The nanobody covered a mostly helical patch and a neighbouring loop on a chain annotated as the rod shape-determining protein MreB from Pseudomonadales. All structures and binding effects described here were computed, and none was measured.

Target sequence: MRKALTVELYVKVATDTFRISLLSEPGREQSFRSTEVFTTRRLLVGEFSIAENCLKKAIASVVGKSLIPKSVAVVIHPEEMVDGGLSQVEERIYRELCYGAGARKVALWVGKDLSPSELRKLLDKV

Starting nanobody, numbered sequentially rather than by an antibody scheme: QVQLQESGGGLVQPGGSLRLSCAASGSIKNVILRGWYRQPPGKQREWVATISYTGNTRYADSVKGRFAISRDNAKNTVYLQMNDLKPEDTAVYYCNALTVEDDSWGQGTQVTVSS

Backbone model:
Amino acid sequence: MRKALTVELYVKVATDTFRISLLSEPGREQSFRSTEVFTTRRLLVGEFSIAENCLKKAIASVVGKSLIPKSVAVVIHPEEMVDGGLSQVEERIYRELCYGAGARKVALWVGKDLSPSELRKLLDKV
Amino acid sequence: QVQLQESGGGLVQPGGSLRLSCAASGSIKNVILRGWYRQPPGKQREWVATISYTGNTRYADSVKGRFAISRDNAKNTVYLQMNDLKPEDTAVYYCNALTVEDDSWGQGTQVTVSS
């Protein structure tokens, strides 16, 4: 039986920025600022294609090259413009952003930073 | 904002083919994704396929290799080509358009696969 390598990522979203860490290496967060603006006055992800391109490159950088096929799982955590909670459209935008950037499995979180064990629990429910 | 109209549903035998169409009108310039979903009898609506504005496609595992999503930008129309249809594909099929502010759905078209 052949097993695919699964890479689990914690992706935090802020103004024009993604901060990404591997769940296996929680203290090694990397920051990726978009070269083009994707945050608008009303929406943290207002320019979807710009955000998607940035996240795709960021995930590729963190995951690296491998001879073994990798399955990417993401917990996406918007840190701004979340007061009052997310609308259903906003929740879908974050999920579709991750899918478009190469994730196969996506969980959405809003709130305080989560520990690796909490992140894995969210991913297990997806 | 975005109005969607499905067509092309119907009754087909197992192993047959159908092509669904979804014409879009209204505020179509801001659409980032078009997609197809389906609701089988007695079940929740489930994702089938999406196509991004750049043309990238994604498919549910249950339809990979049998279904193909495509678009014609001149007609503002997205298609779902369904081949090798199975009784399990019986459902109401809905098309979808997503913008950063709005998630629009068509009325649905019935596909029935029965011998």

Every swap was made in the nanobody, and each mutant was compared with the baseline, the best design up to that point.

R58K+L98F changed a CDR2 arginine that paired with target E96 and lay against Y99, and a CDR3 leucine resting on target R92 and I93. Predicted affinity decreased sharply. No reliable binding mode emerged, so either lysine's shorter reach or phenylalanine's bulk could have been responsible.

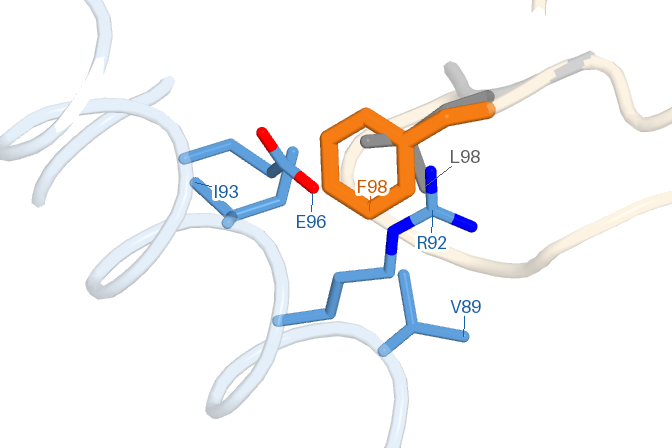
L98F laid onto the earlier pose near target V89, R92, I93 and E96, with the old side chain gray, the new one orange and target residues blue. The close-ups each come from a single predicted structure, whose polar contacts are dashed; some don't hold up in repeat predictions, and the text doesn't count them.

D103Y replaced a CDR3 aspartate that leaned on target R92 and formed a salt bridge with it. The mutant was expected to be a much weaker binder. The model could not place it with confidence; the large ring may have fitted poorly here.

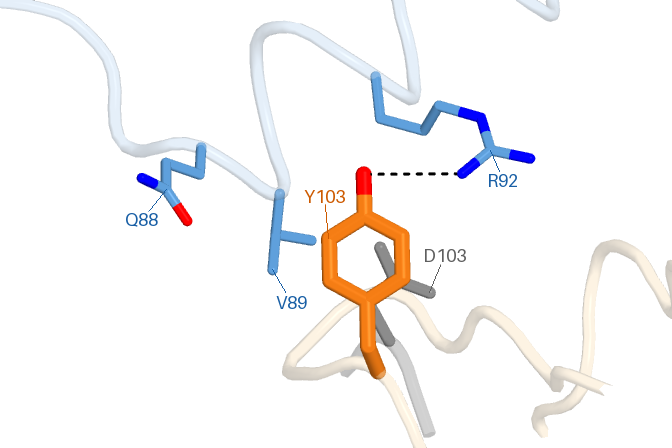
D103Y near target Q88, V89 and R92.

R58F+L98N altered the arginine at target E96 and Y99 and the leucine on target R92 and I93. It scored far below the baseline. The complex was again uncertain, perhaps because one swap removed a charge and the other put a polar amide at a nonpolar contact.

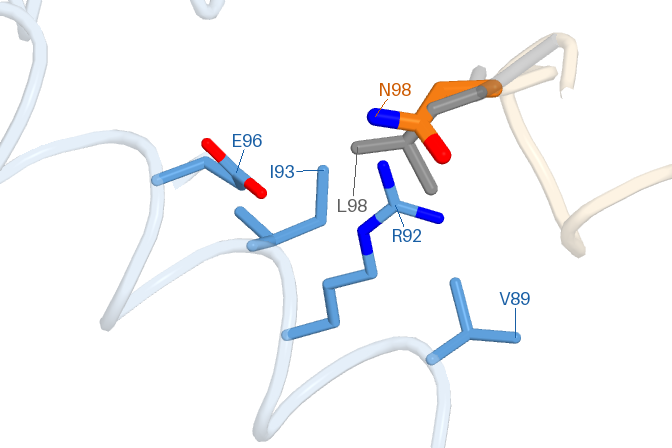
L98N laid onto the earlier pose near target V89, R92, I93 and E96.

T57I+D103I changed a CDR2 threonine with no lasting target contact and the aspartate paired with target R92. Predicted affinity increased, and this became the baseline. I57 stayed clear of the target, while I103 settled on target V89. Binder I32 reached target I93, and binder Y53 gained target F48 and a hydrogen bond to E52. Binder N96 lost its hydrogen bond to target R92, and binder E101 its salt bridge to target R42. Better nonpolar packing plausibly outweighed the lost polar contacts, though neither swap was tested alone.

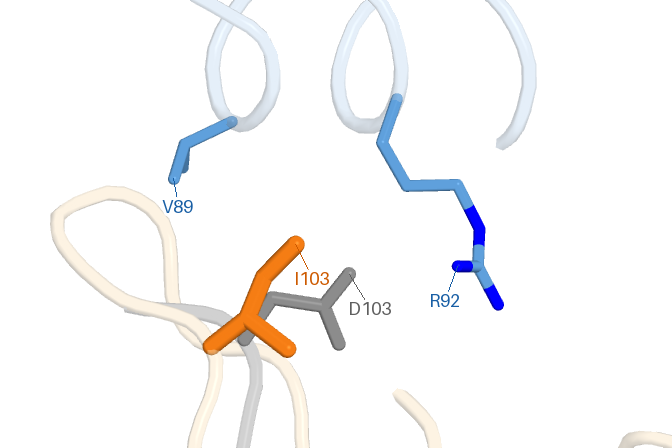
D103I near target V89 and R92.

Y53N+D102E replaced the CDR2 tyrosine lying across target F48, S49 and E52, and a CDR3 aspartate that grazed target V89. The pair was predicted to be harmless but no improvement, and was not kept. N53 only brushed target S49, E102 still grazed V89, and binder I32 left target I93. Binder N96 and I103 both engaged target R92, which may have offset the missing ring.

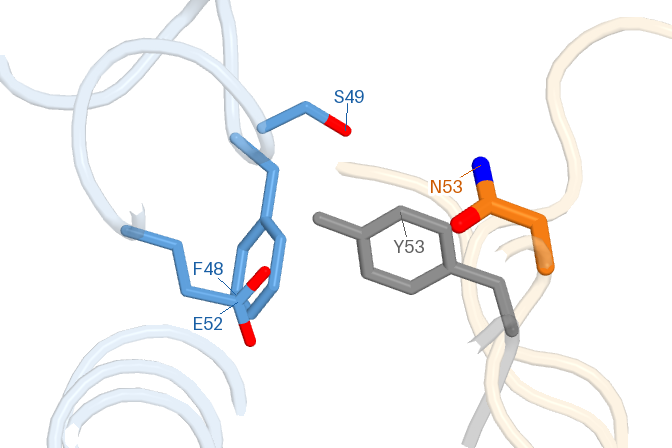
Y53N near target F48, S49 and E52.

R58M+T99I changed the arginine, now resting on target Y99 without its salt bridge, and a CDR3 threonine at the fringe of target V89 and I93. A far weaker binder was predicted. With no dependable structure the cause was unclear, though every such failure involving two swaps had so far removed binder R58.

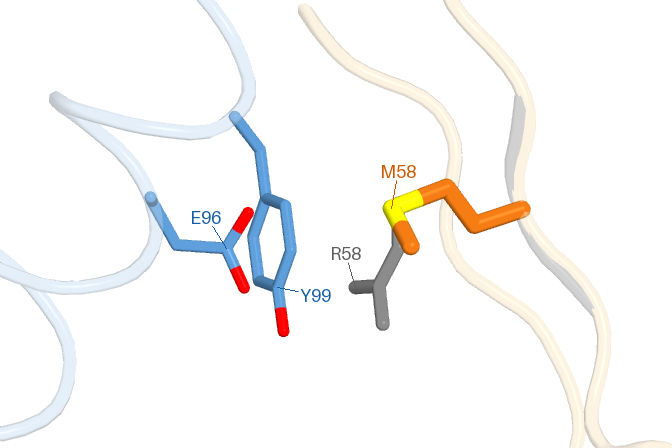
R58M laid onto the earlier pose near target E96 and Y99.

V100L+I103L altered a CDR3 valine nestled among target L43, G46, F48 and I93, and the isoleucine on target V89. The mutant scored above the baseline and replaced it. L100 kept the same neighbours, L103 shifted onto target R92, and binder I32 lost target I93. Leucine may have fitted better against the nonpolar stem of that arginine, or filled the hydrophobic patch more fully.

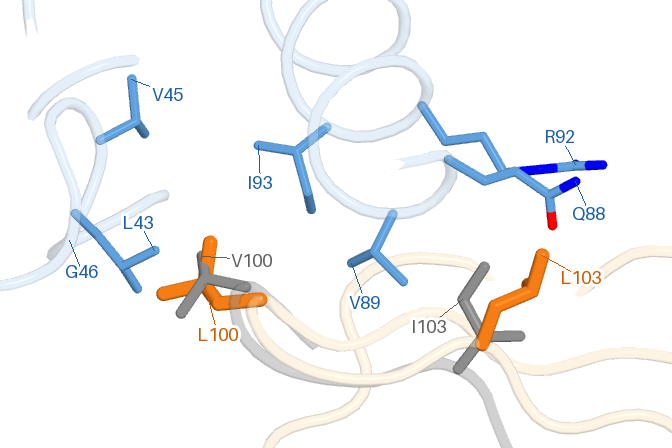
V100L+I103L near target L43, V45, G46, Q88, V89, R92 and I93.

T54M lengthened a CDR2 threonine that had no regular partner on the target. Predicted affinity was essentially unchanged, and the baseline stood. Methionine just reached target E52, and probably had little to offer a carboxylate.

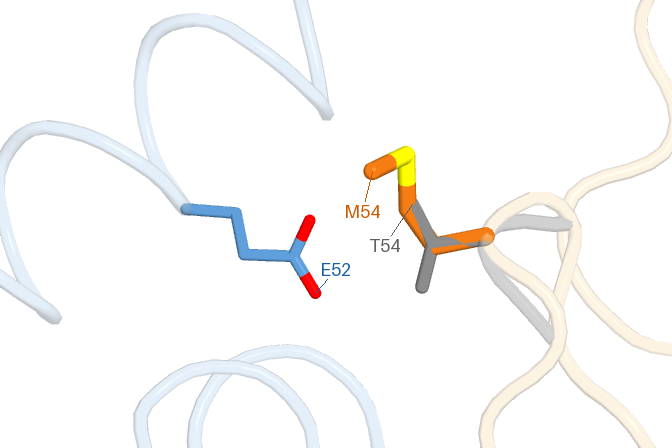
T54M near target E52.

L100V+D102E shortened the leucine among target L43, G46, F48 and I93 and extended the aspartate skimming target V89. It scored level with the baseline and was set aside. V100 lost target F48, binder I32 regained target I93, and E102 remained peripheral. This hinted that L103 had supplied more of the earlier gain than L100, although D102E clouded the comparison.

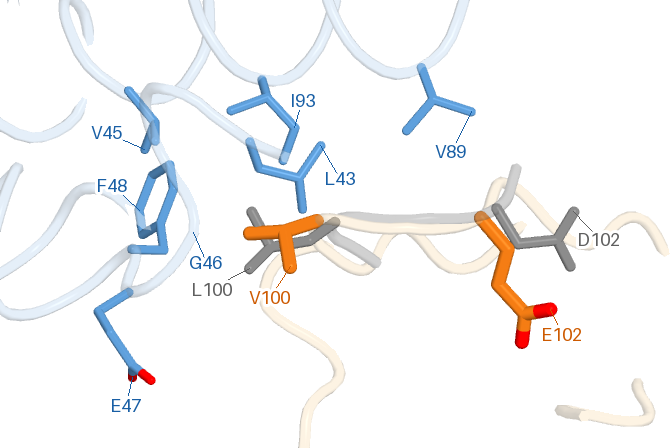
L100V+D102E near target L43, V45, G46, E47, F48, V89 and I93.

Y53R+L100K put positive charges in place of the tyrosine on target F48, S49 and E52 and the leucine on target L43, G46, F48 and I93. The swaps were predicted to be very harmful. No convincing complex formed. Burying lysine among nonpolar groups was a likely cost, but the arginine could also have contributed.

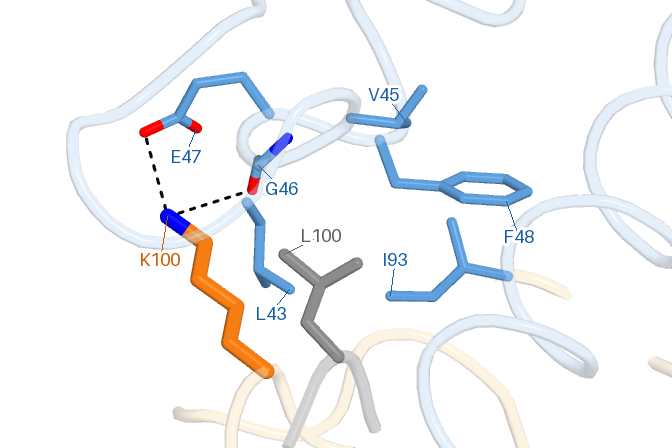
L100K near target L43, V45, G46, E47, F48 and I93.

Y53F+L103F removed the hydroxyl that bonded to target E52 and enlarged the leucine on target R92. Predicted affinity decreased steeply. F53 held only target S49, F103 moved to target Q88 and V89, and binder L100 lost target F48. Salt bridges from binder R58 and D61 to target E96 and R104, and a hydrogen bond from binder N96 to target R92, did not compensate. Together with D103Y, this suggested that rings suited position 103 poorly, though the lost hydroxyl may also have mattered.

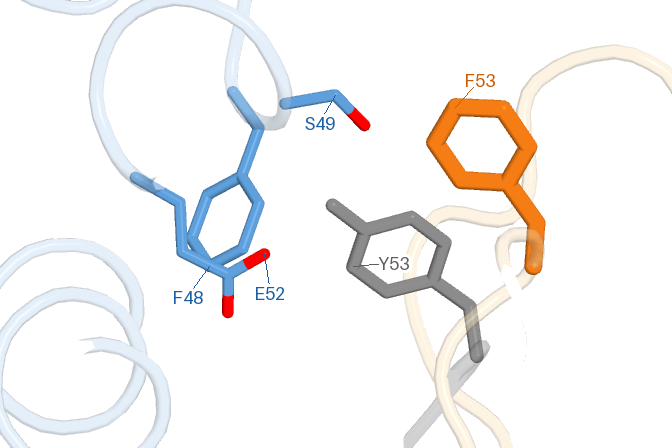
Y53F near target F48, S49 and E52.

I32T+Y53L changed a CDR1 isoleucine touching target F48 and the tyrosine spanning target F48, S49 and E52. This mutant scored well below the baseline. Its position on the target could not be resolved, possibly because both swaps reduced the cover over F48.

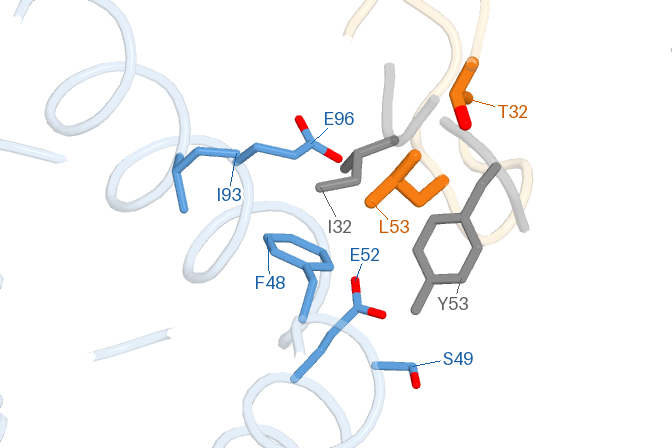
I32T+Y53L laid onto the earlier pose near target F48, S49, E52, I93 and E96.

L98M exchanged the leucine on target R92 and I93 for an unbranched side chain. It was expected to be a considerably weaker binder. M98 kept both partners and added target V89, and binder R58 paired with target E96. However, binder Y53 left target F48 and E52 and bonded to S49 instead. Leucine's branched shape may have held the nanobody in a more favorable orientation.

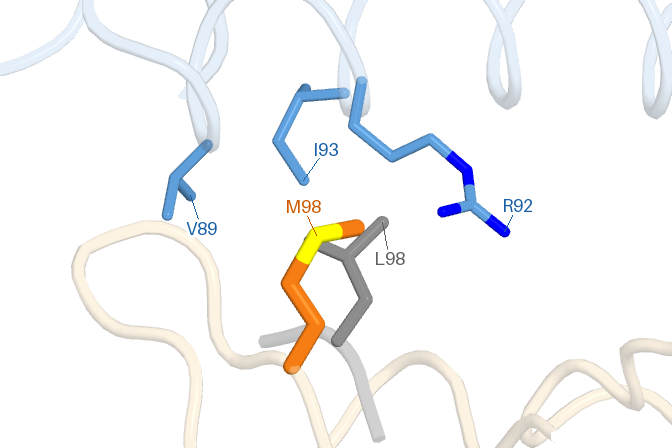
L98M near target V89, R92 and I93.

T54R revisited the CDR2 threonine that lacked a steady partner. The swap was predicted to be helpful and entered the baseline. R54 formed a salt bridge with target E52 and a hydrogen bond with target N53. Since methionine had made no difference here, charge and hydrogen bonding probably counted for more than length.

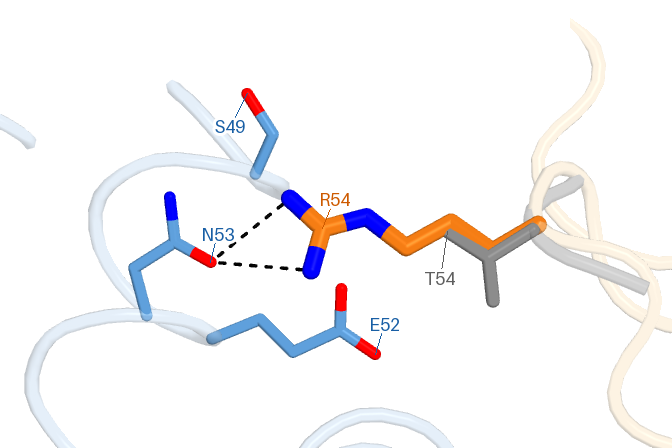
T54R near target S49, E52 and N53.

Y53N, this time alone, removed the ring on target F48, S49 and E52 along with its hydrogen bond to E52. Predicted affinity decreased greatly. N53 made no lasting contact, and binder L98 lost a contact it had acquired with target V89. The same swap had been tolerated alongside D102E in an earlier baseline, so the tyrosine's value seemed to depend on context. The compensating contacts at target R92 were not gained this time.

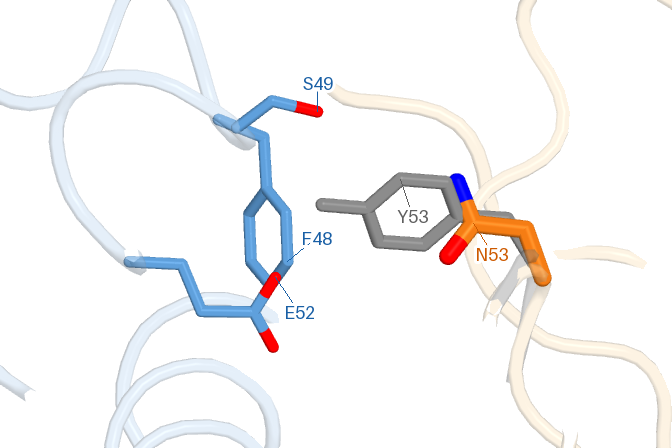
Y53N near target F48, S49 and E52.

L33K+E101Q changed a CDR1 leucine against target E96 and a CDR3 glutamate that was once more paired with target R42. The mutant scored far below the baseline. K33 still touched target E96 but sat near the positive R92, while Q101 only skimmed target L43 and V89. Binder R58 lost a hydrogen bond to target Y99, and binder L98 lost target V89. Repulsion and the broken salt bridge were both plausible causes.

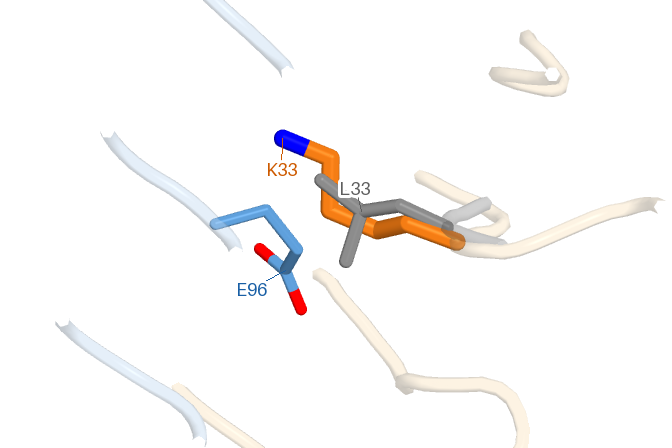
L33K near target E96.

The best design carried T54R+T57I+V100L+D103L. It was expected to be a much stronger binder than the start, and its interface was modelled with confidence.

Final nanobody: QVQLQESGGGLVQPGGSLRLSCAASGSIKNVILRGWYRQPPGKQREWVATISYRGNIRYADSVKGRFAISRDNAKNTVYLQMNDLKPEDTAVYYCNALTLEDLSWGQGTQVTVSS

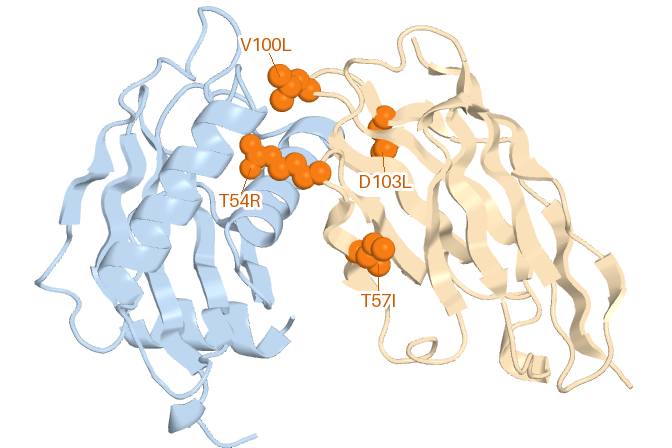
The final complex, with the target pale blue, the binder pale orange and side chains that differ from the start as orange spheres.

For this target, the predictions favor an aliphatic CDR3 core: leucine at binder 98 against target V89, R92 and I93, leucine or valine at 100 in the patch around target L43 and I93, and leucine at 103 on target R92. In CDR2, they favor tyrosine at 53 across target F48, S49 and E52, and arginine at 54 for target E52 and N53. Binder R58 at target Y99, I32 at target F48, L33 at target E96 and E101 at target R42 appeared worth keeping, though each was only changed in combination. Binder Y37, which hydrogen-bonded to target R92, went untested.

The predictions disfavor methionine at binder 98 and tyrosine at 103. Less certainly, they also disfavor phenylalanine at either position, asparagine at 98, and lysine at 33 or 100. Added salt bridges did not rescue mutants that had loosened their packing on target F48.